Q: The target is a DUF1858 domain-containing protein from Candidatus Pacearchaeota archaeon, and the binder is an 81-residue minibinder. What chemical problem does this site pose?
Target sequence: MVGKLITKDTILMEAIEKYPGIAVVLTGYGLHCVGCHFSNMDTIKSGAKIHGLSDEEIEFMLKDVNKIALESVKNKKLDE
Starting binder sequence: SRRLERDIRLLLTQLEVLLRIARRRRNRRLVFDAYARAIERVAERHGMSPYQIMALIFRRISDDEIREFFLEFVRSYARRQ

Folding the sequences together gives this model.
Amino acid sequence: MVGKLITKDTILMEAIEKYPGIAVVLTGYGLHCVGCHFSNMDTIKSGAKIHGLSDEEIEFMLKDVNKIALESVKNKKLDE
Amino acid sequence: SRRLERDIRLLLTQLEVLLRIARRRRNRRLVFDAYARAIERVAERHGMSPYQIMALIFRRISDDEIREFFLEFVRSYARRQ
Repeated sequence: MVGKLITKDTILMEAIEKYPGIAVVLTGYGLHCVGCHFSNMDTIKSGAKIHGLSDEEIEFMLKDVNKIALESVKNKKLDE
Repeated sequence: SRRLERDIRLLLTQLEVLLRIARRRRNRRLVFDAYARAIERVAERHGMSPYQIMALIFRRISDDEIREFFLEFVRSYARRQ
């Protein structure tokens, strides 16, 4: 349960910049992050709501993106 | 190399996550498109073909359900050419 690197209030585009590997997960949930119409101020929650995700789906998505972010941190030699 | 190995491990974790998403949502096309782009990015980074990356992923899959999902993806990818 440890390692909440990304929360519902994290700025969406900042999360993708820091953890590029989460883009595949976000796209899987219907958030097309590359070329997306998100503003620089959209959070994970606000971006997900724009695409019709329920609060429950947002929680699943947060767990999934954090799994990817944690794997990325464990695997990289500190380019972040 | 260690960098390639790390990239393959990340692709495996992404595959596991995408299987869960595909079970919850009914649109496998979105999931497969997203995974194809991730694989192609790693392939480009390392000067390899996407199919070489897929072979490296396949070797590391131990779970039958994940393996079948991955094979479904590979068939989908091959049809697109």

A: The site is mixed. Target Val24, Val25 and Ile68 form a greasy surface that wants nonpolar partners. Around it sit acidic Glu57, Asp64, Glu71 and Asp79, but also basic Lys67, so charge has to be placed with care. Tyr29 offers both an aromatic face and polar groups. A binder must fill the greasy part without disturbing the charged rim. Everything here, poses and outcomes alike, is computed by a structure prediction model; no experiment has checked it.

Q: Start with binder helix 1, where Arg24 hydrogen-bonds to target Tyr29, packs against Phe60 and pairs with Asp64. On helix 2, Ala34 sits against Val24 and Thr27. Is the interaction with the target likely to be reinforced by R24Y + A34M?

A: No, it is likely undermined, and by a large margin. The model no longer settles on a placement for either new side chain. Tyr24 lacks the positive charge that paired with Asp64, and Met34 is much bulkier than Ala, so either could be at fault. The pair can't be separated here, and the starting design remains the best so far.

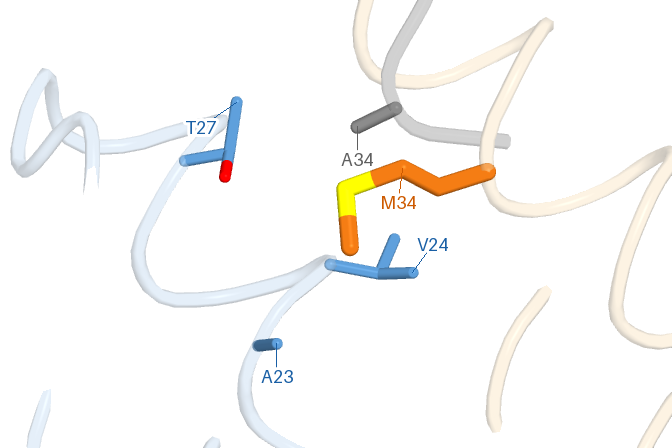
Close-up of A34M, with the old side chain in gray, the new one in orange and target residues Ala23, Val24 and Thr27 in blue. Here and below, any dashes link polar atoms that lie close in one sampled model; the text goes by what most predictions agree on, which may be fewer bonds.

Q: Would you kindly tell me whether the I66V variant is a gain or a loss for binding, in your view? Ile66 is on binder helix 4.

A: Seemingly neither; the prediction is a wash. Ile66 has no steady contact with the target, and Val66 has none either. Trading one aliphatic side chain for a slightly smaller one away from the interface probably gives the target nothing to notice. The mutation is not carried forward.

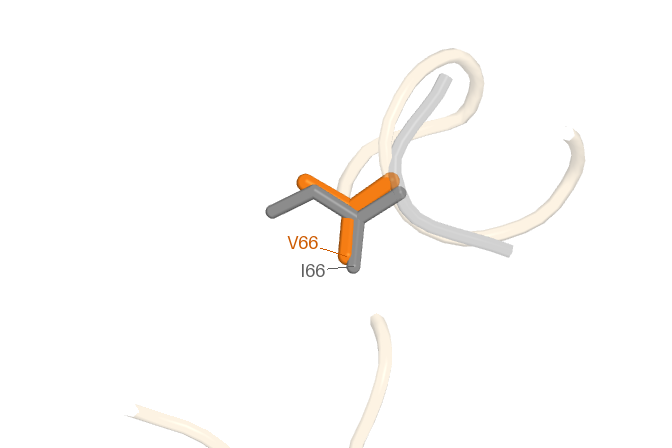
Close-up of I66V, with no target residue close enough to be drawn.

Q: Thr13, on binder helix 1, lies against target Lys67, Ile68 and Glu71. Is the T13L variant worth pursuing for binding?

A: Yes, it is predicted to bind far better, and it becomes the best design so far. Leu13 touches the same three target residues, but it is larger and fully nonpolar, which probably suits Ile68 better. Elsewhere, binder Asn27 gains a hydrogen bond to the backbone of target Gly28, while Gln14 loses its packing on Ile68 and Glu16 its salt bridge with Lys67. The contacts alone don't account for so large a gain.

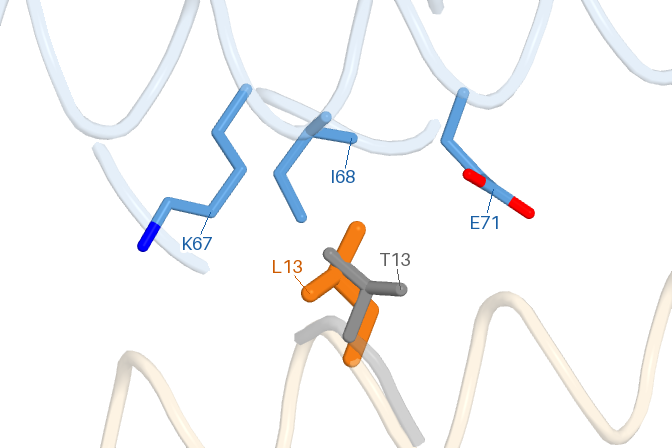
Close-up of T13L beside target residues Lys67, Ile68 and Glu71.

Q: With Leu13 in place, will the target be bound less tightly after R2V, near the start of binder helix 1?

A: No, about equally tightly, by the prediction. Arg2 makes no steady contact with the target, and neither does Val2. Losing a positive charge here appears to cost nothing, presumably because that charge was not paired with the target. The best design so far keeps Arg2.

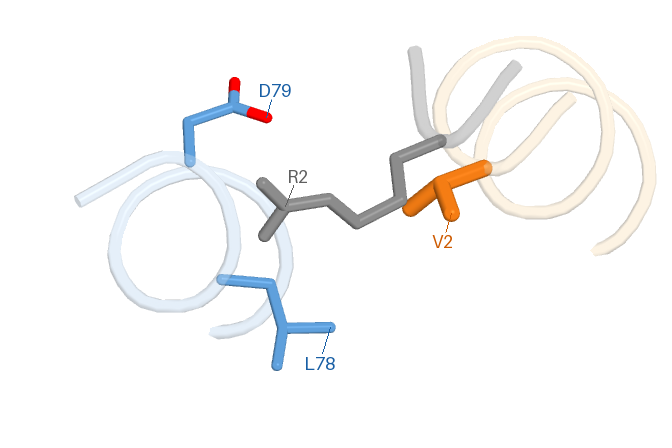
Close-up of R2V, with target residues Leu78 and Asp79.

Q: Imagine a version of this binder that differs from the best design so far only by V17H + R25M, both on helix 1. How would its affinity for the target compare?

A: Much lower, as modelled. Val17 had packed on target Val25 and Asp64; Arg25 had packed on Tyr29, hydrogen-bonded to its backbone and formed a salt bridge with Glu57. With both replaced, the model finds no pose it trusts. His is more polar than Val, and Met can't pair with Glu57, but the joint result doesn't say which matters more. Both mutations are dropped.

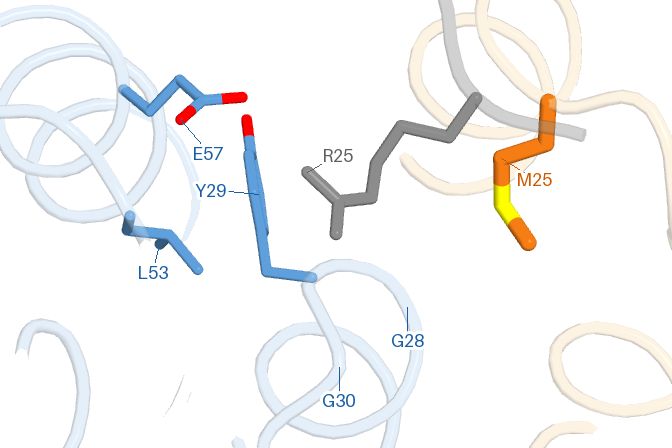
Close-up of R25M, laid onto the earlier design's pose, with target residues Gly28, Tyr29, Gly30, Leu53 and Glu57.

Q: i'm worried N27D might wreck binding. should i be? Asn27 is in a binder loop, hydrogen-bonded to the backbone of target Gly28.

A: Yes, binding is predicted to worsen, though not collapse. Asp27 loses that hydrogen bond and has no steady contact in its place. Replacing a neutral amide with a negative charge probably removes the bond. Two new salt bridges, binder Arg3 with target Asp79 and Arg9 with Glu71, don't make up the difference. Asn27 stays.

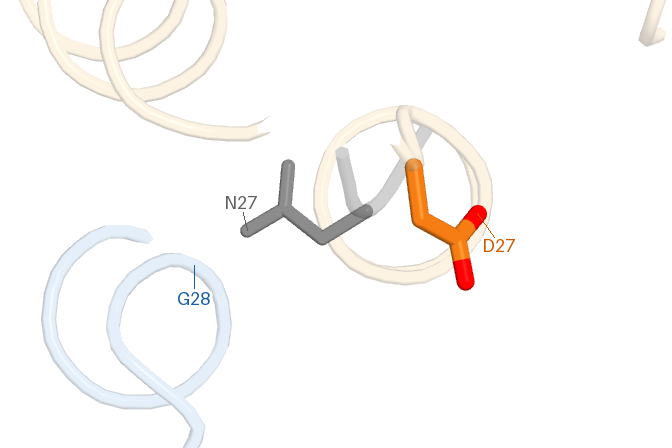
Close-up of N27D beside target residue Gly28.

Q: Is the interaction with the target likely to be reinforced by R25T + A34F? That changes Arg25, the partner of Tyr29 and Glu57, together with Ala34, which packs on Val24 and Thr27.

A: No, it is likely undermined, severely. The predicted pose becomes unreliable. Thr25 is short and uncharged, so it can't replace the salt bridge with Glu57, while Phe34 puts a large ring where a small Ala had sat. Either is a plausible cause, and neither is isolated. The best design so far is unchanged.

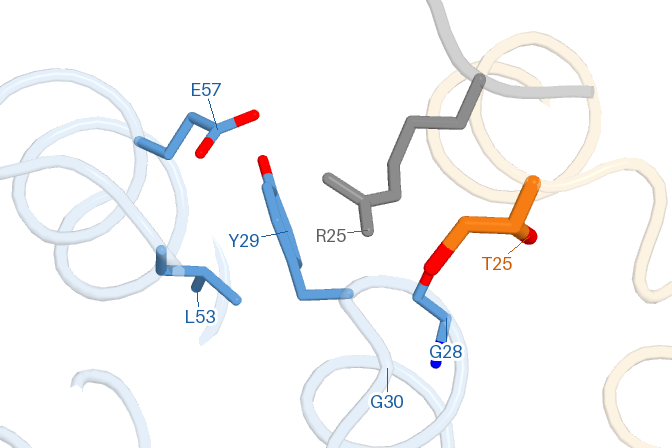
Close-up of R25T, with target residues Gly28, Tyr29, Gly30, Leu53 and Glu57.

Q: On helix 1, Arg6 packs on target Asn75 and pairs with Asp79, and Ile21 packs on Gly28 and Tyr29. Would you kindly tell me whether the R6Y + I21R variant is a gain or a loss for binding, in your view?

A: Seemingly a loss, and a large one in the prediction. Neither new residue ends up in a dependable position. Tyr6 gives up the charge that met Asp79, and Arg21 brings charge to a spot held by a nonpolar side chain. The blame can't be divided between them, and neither is kept.

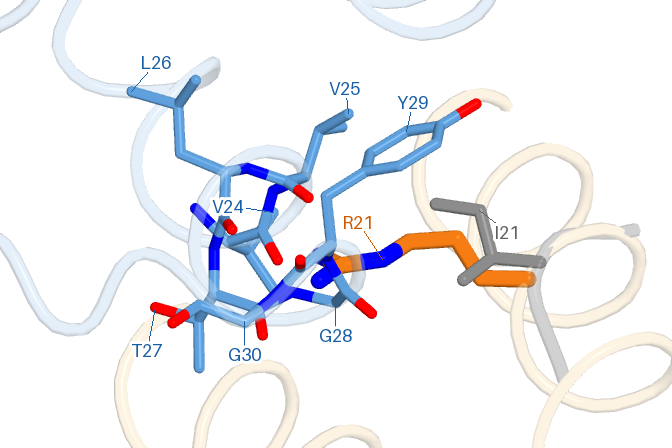
Close-up of I21R, laid onto the earlier design's pose, with target residues Val24, Val25, Leu26, Thr27, Gly28, Tyr29 and Gly30.

Q: Is the Q14W variant worth pursuing for binding? Gln14, on helix 1, packs on target Val24 and hydrogen-bonds to the backbone of Gly21.

A: No, it is predicted to bind far worse. This mutation stands alone, so the loss belongs to it: with Trp14, the model can't place the binder with confidence. Trp is nonpolar enough for Val24, but its bulk is probably too much for this spot. Gln14 is retained.

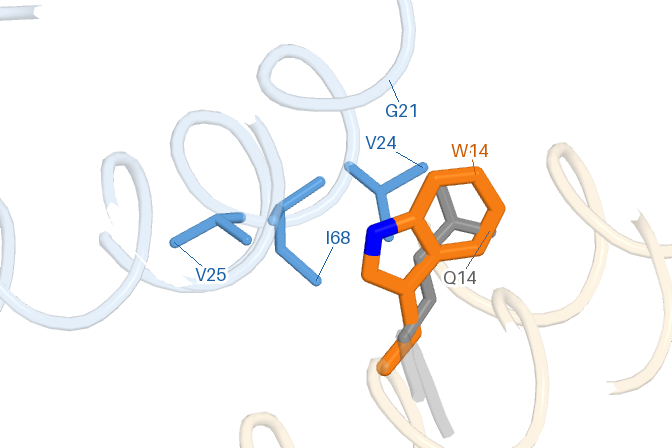
Close-up of Q14W, with target residues Gly21, Val24, Val25 and Ile68.

Q: Will the target be bound less tightly after I21L, which swaps one aliphatic side chain for another of the same size?

A: Yes, less tightly, according to the prediction. Leu21 still packs on target Gly28 and Tyr29, and binder Val31 gains packing on Thr27. But Arg25 loses its salt bridge with Glu57, and Asn27 its hydrogen bond to Gly28. The different branching of Leu may shift the neighbors slightly, at the cost of that charge pair. Ile21 stays in the best design so far.

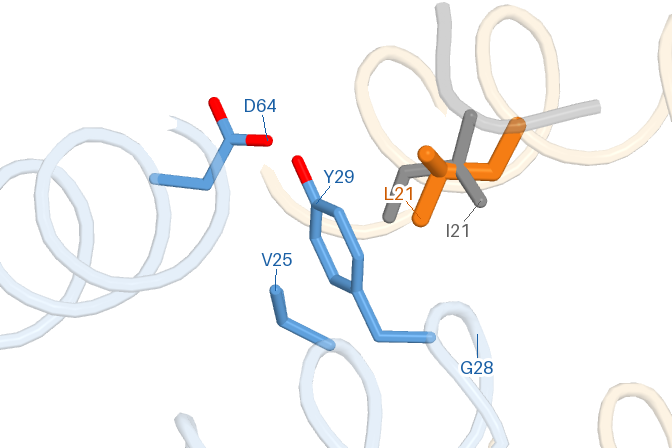
Close-up of I21L, with target residues Val25, Gly28, Tyr29 and Asp64.

Q: Imagine a version that differs from the best design so far only by L30Y, on binder helix 2, where Leu30 packs on target His32. How would its affinity for the target compare?

A: Lower, by the model's estimate. Tyr30 still packs on His32, so the direct contact survives. The one listed loss is Asn27's hydrogen bond to the backbone of Gly28. That is thin evidence, and the contacts don't fully explain the drop. Leu30 remains.

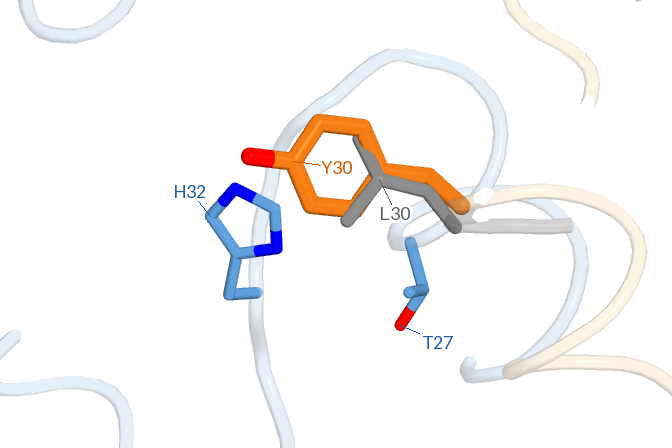
Close-up of L30Y, with target residues Thr27 and His32.

Q: i'm worried R2F + R24E might wreck binding. should i be? In the best design so far, Arg2 has no steady contact and Arg24 only grazes target Tyr29.

A: Yes, binding is predicted to worsen greatly. Phe2 does find target Leu78, and binder Arg9 pairs with Glu71, but Glu24 makes no steady contact and Asn27's bond to Gly28 is gone. Glu24 reverses the charge near acidic Asp64, so repulsion is a reasonable suspicion, though Phe2 came with it and can't be cleared. The best design so far stands.

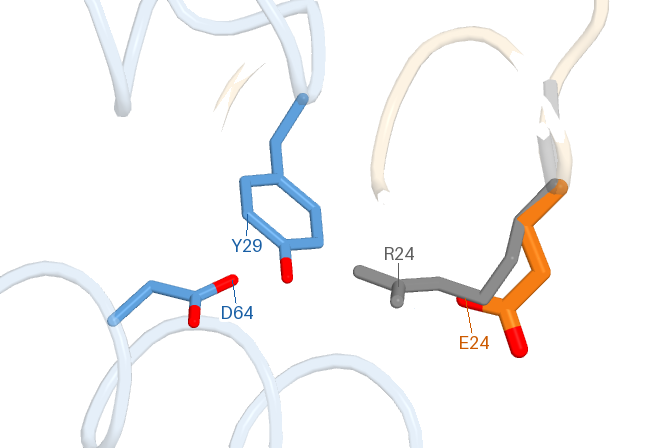
Close-up of R24E, with target residues Tyr29 and Asp64.

Q: Is the interaction with the target likely to be reinforced by V17H + R20N? Val17 packs on target Val25 and Asp64; Arg20 pairs with Asp64 but also sits near like-charged Lys67.

A: No, it is likely undermined, again heavily. The computed pose loses its certainty. Asn20 would ease the crowding with Lys67, but it also gives up the charge that pairs with Asp64. His17 has now appeared in two poor designs, each time with a partner, so it is suspect but not proven guilty. Neither mutation is adopted.

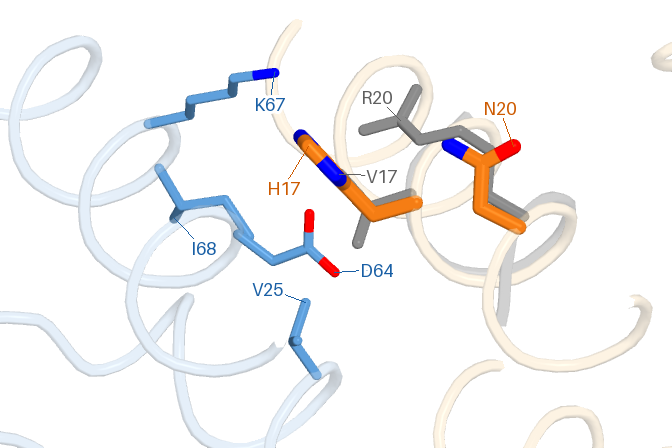
Close-up of V17H + R20N, with target residues Val25, Asp64, Lys67 and Ile68.

Q: Would you kindly tell me whether the L13Y + I21F variant is a gain or a loss for binding, in your view? Leu13 covers target Lys67, Ile68 and Glu71, and Ile21 covers Gly28 and Tyr29.

A: Seemingly a loss, and the predicted drop is large. No trustworthy arrangement of the two new side chains emerges. Both are aromatic rings replacing smaller aliphatic groups, so excess bulk is a likely reason, but which ring does the damage is unknown. Leu13 and Ile21 both stay.

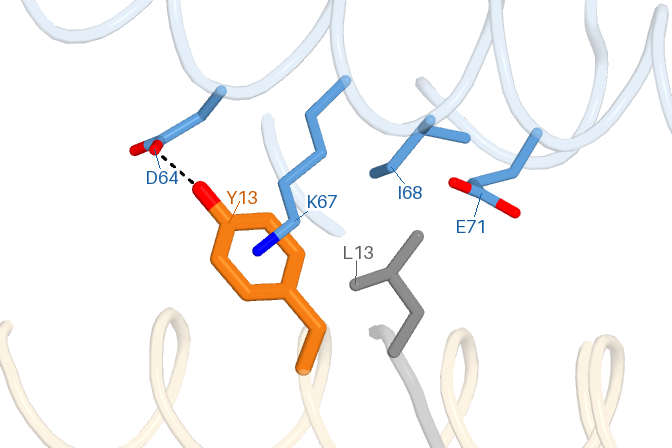
Close-up of L13Y, with target residues Asp64, Lys67, Ile68 and Glu71.

Q: Is the R2V + V17F variant worth pursuing for binding?

A: No, it is predicted to bind far worse, with the binder's placement left uncertain. Here the blame can be narrowed: R2V alone, on this same background, made almost no difference, so V17F is the likely culprit. Phe is nonpolar like Val but much larger, and probably too big beside target Val25 and Asp64. Val17 is kept.

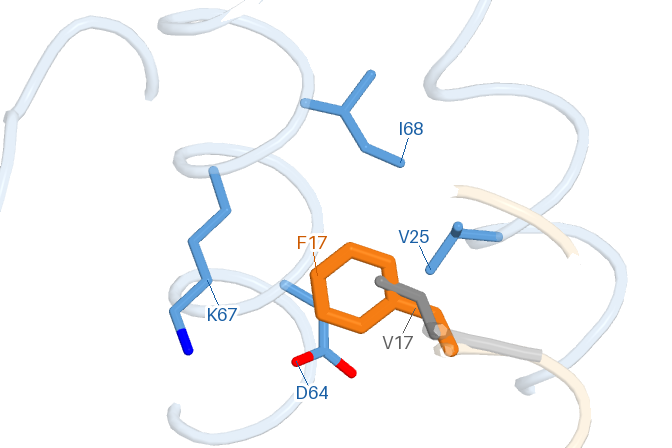
Close-up of V17F, with target residues Val25, Asp64, Lys67 and Ile68.

Q: Will the target be bound less tightly after V17I?

A: No, more tightly, the model predicts, and this variant becomes the best design so far. Ile17 keeps the packing on target Val25 and Asp64 and adds Ile68. Binder Leu10 and Gln14 also reach Ile68, and Arg9 pairs with Glu71. One extra carbon probably gives more greasy contact without the bulk of a ring.

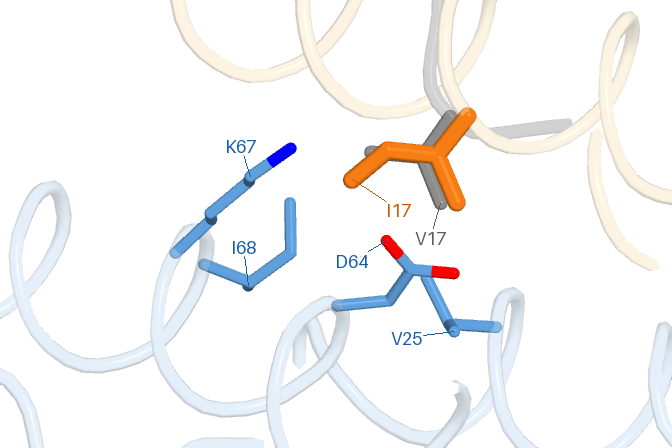
Close-up of V17I, with target residues Val25, Asp64, Lys67 and Ile68.

Q: Now with Leu13 and Ile17 both in place, imagine a version that differs only by L13G. How would its affinity for the target compare?

A: Far lower, in the prediction. Gly13 has no side chain to pack on target Lys67, Ile68 and Glu71, and the model loses confidence in the whole pose. Gly also tends to loosen a helix, which may add to the harm. Leu13 is retained.

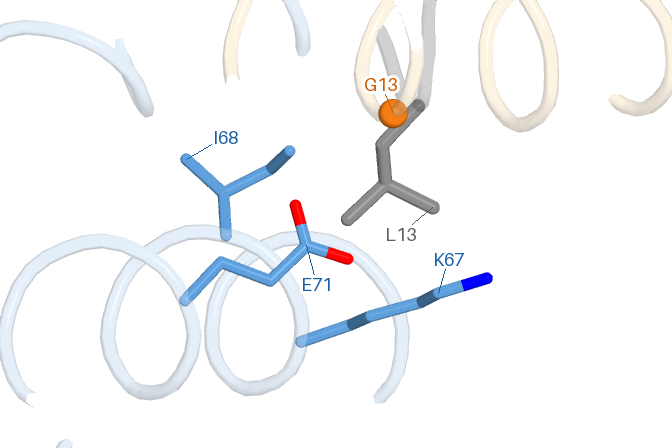
Close-up of L13G, with target residues Lys67, Ile68 and Glu71.

Q: i'm worried L10M + Q14Y might wreck binding. should i be? Leu10 packs on target Ile68 and Glu71; Gln14 packs on Val24 and Ile68 and hydrogen-bonds to the backbone of Gly21.

A: No, together they are predicted to enhance it, and the pair is carried forward. Met10 keeps both of Leu10's contacts. Tyr14 keeps the hydrogen bond to Gly21 and packs on Gly21, Val24, Val25 and Ile68, probably because its ring offers more surface than Gln. Arg24 also regains Phe60. Some contacts go, including Leu13's with Lys67, Leu18's with Val24 and Asn27's bond to Gly28. The two mutations weren't tested apart, so the credit is shared.

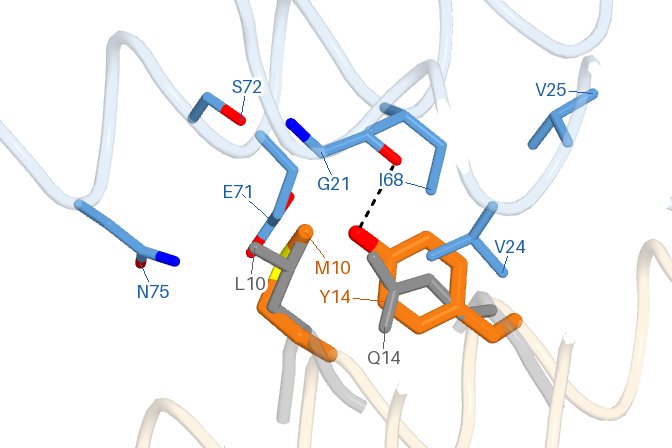
Close-up of L10M + Q14Y, with target residues Gly21, Val24, Val25, Ile68, Glu71, Ser72 and Asn75.

Q: Which design comes out best overall?

A: This last one, carrying T13L, V17I, L10M and Q14Y. It is predicted to bind far better than the starting design, with a confidently modelled interface.
Final binder sequence: SRRLERDIRMLLLYLEILLRIARRRRNRRLVFDAYARAIERVAERHGMSPYQIMALIFRRISDDEIREFFLEFVRSYARRQ

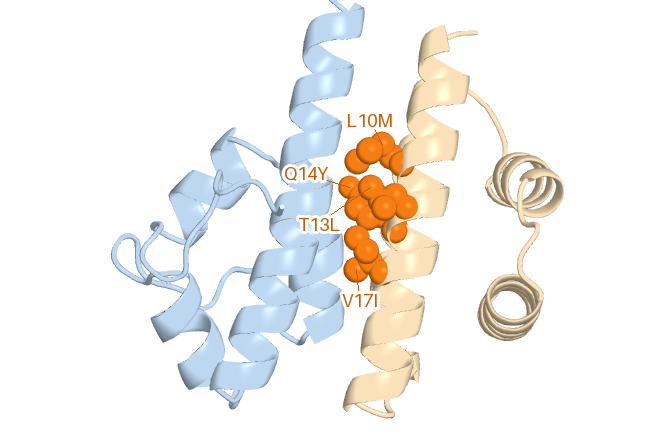
The whole final complex, with the target in pale blue, the binder in pale orange and the side chains that differ from the start as orange spheres.

Q: So what does this target want from a binder?

A: The predictions favor a helix 1 with a greasy stripe and a basic edge. Position 13 wants Leu: Thr is weaker and Gly much worse. Position 17 wants a branched aliphatic, Ile ahead of Val, while Phe is probably too large. Position 21 favors Ile, even over Leu. Position 14 seems to suit Tyr, which packs and keeps the bond to Gly21, though it came with Met10; Trp there fails.

Around that stripe, keep Arg at 6, 20, 24 and 25 to face Asp79, Asp64 and Glu57. Every replacement tried there did badly, but always alongside another mutation, so this lesson is tentative. The same doubt covers keeping Ala34 small. On helix 2, Leu30 is preferred to Tyr. Asn27 is preferred to Asp, yet its bond to Gly28 is absent from the best design, so that bond isn't essential. Positions 2 and 66 tolerate Val and offer little to gain from it.

Avoid oversized rings in the greasy stripe, bare Gly at its center, and negative charge facing the target's acidic rim.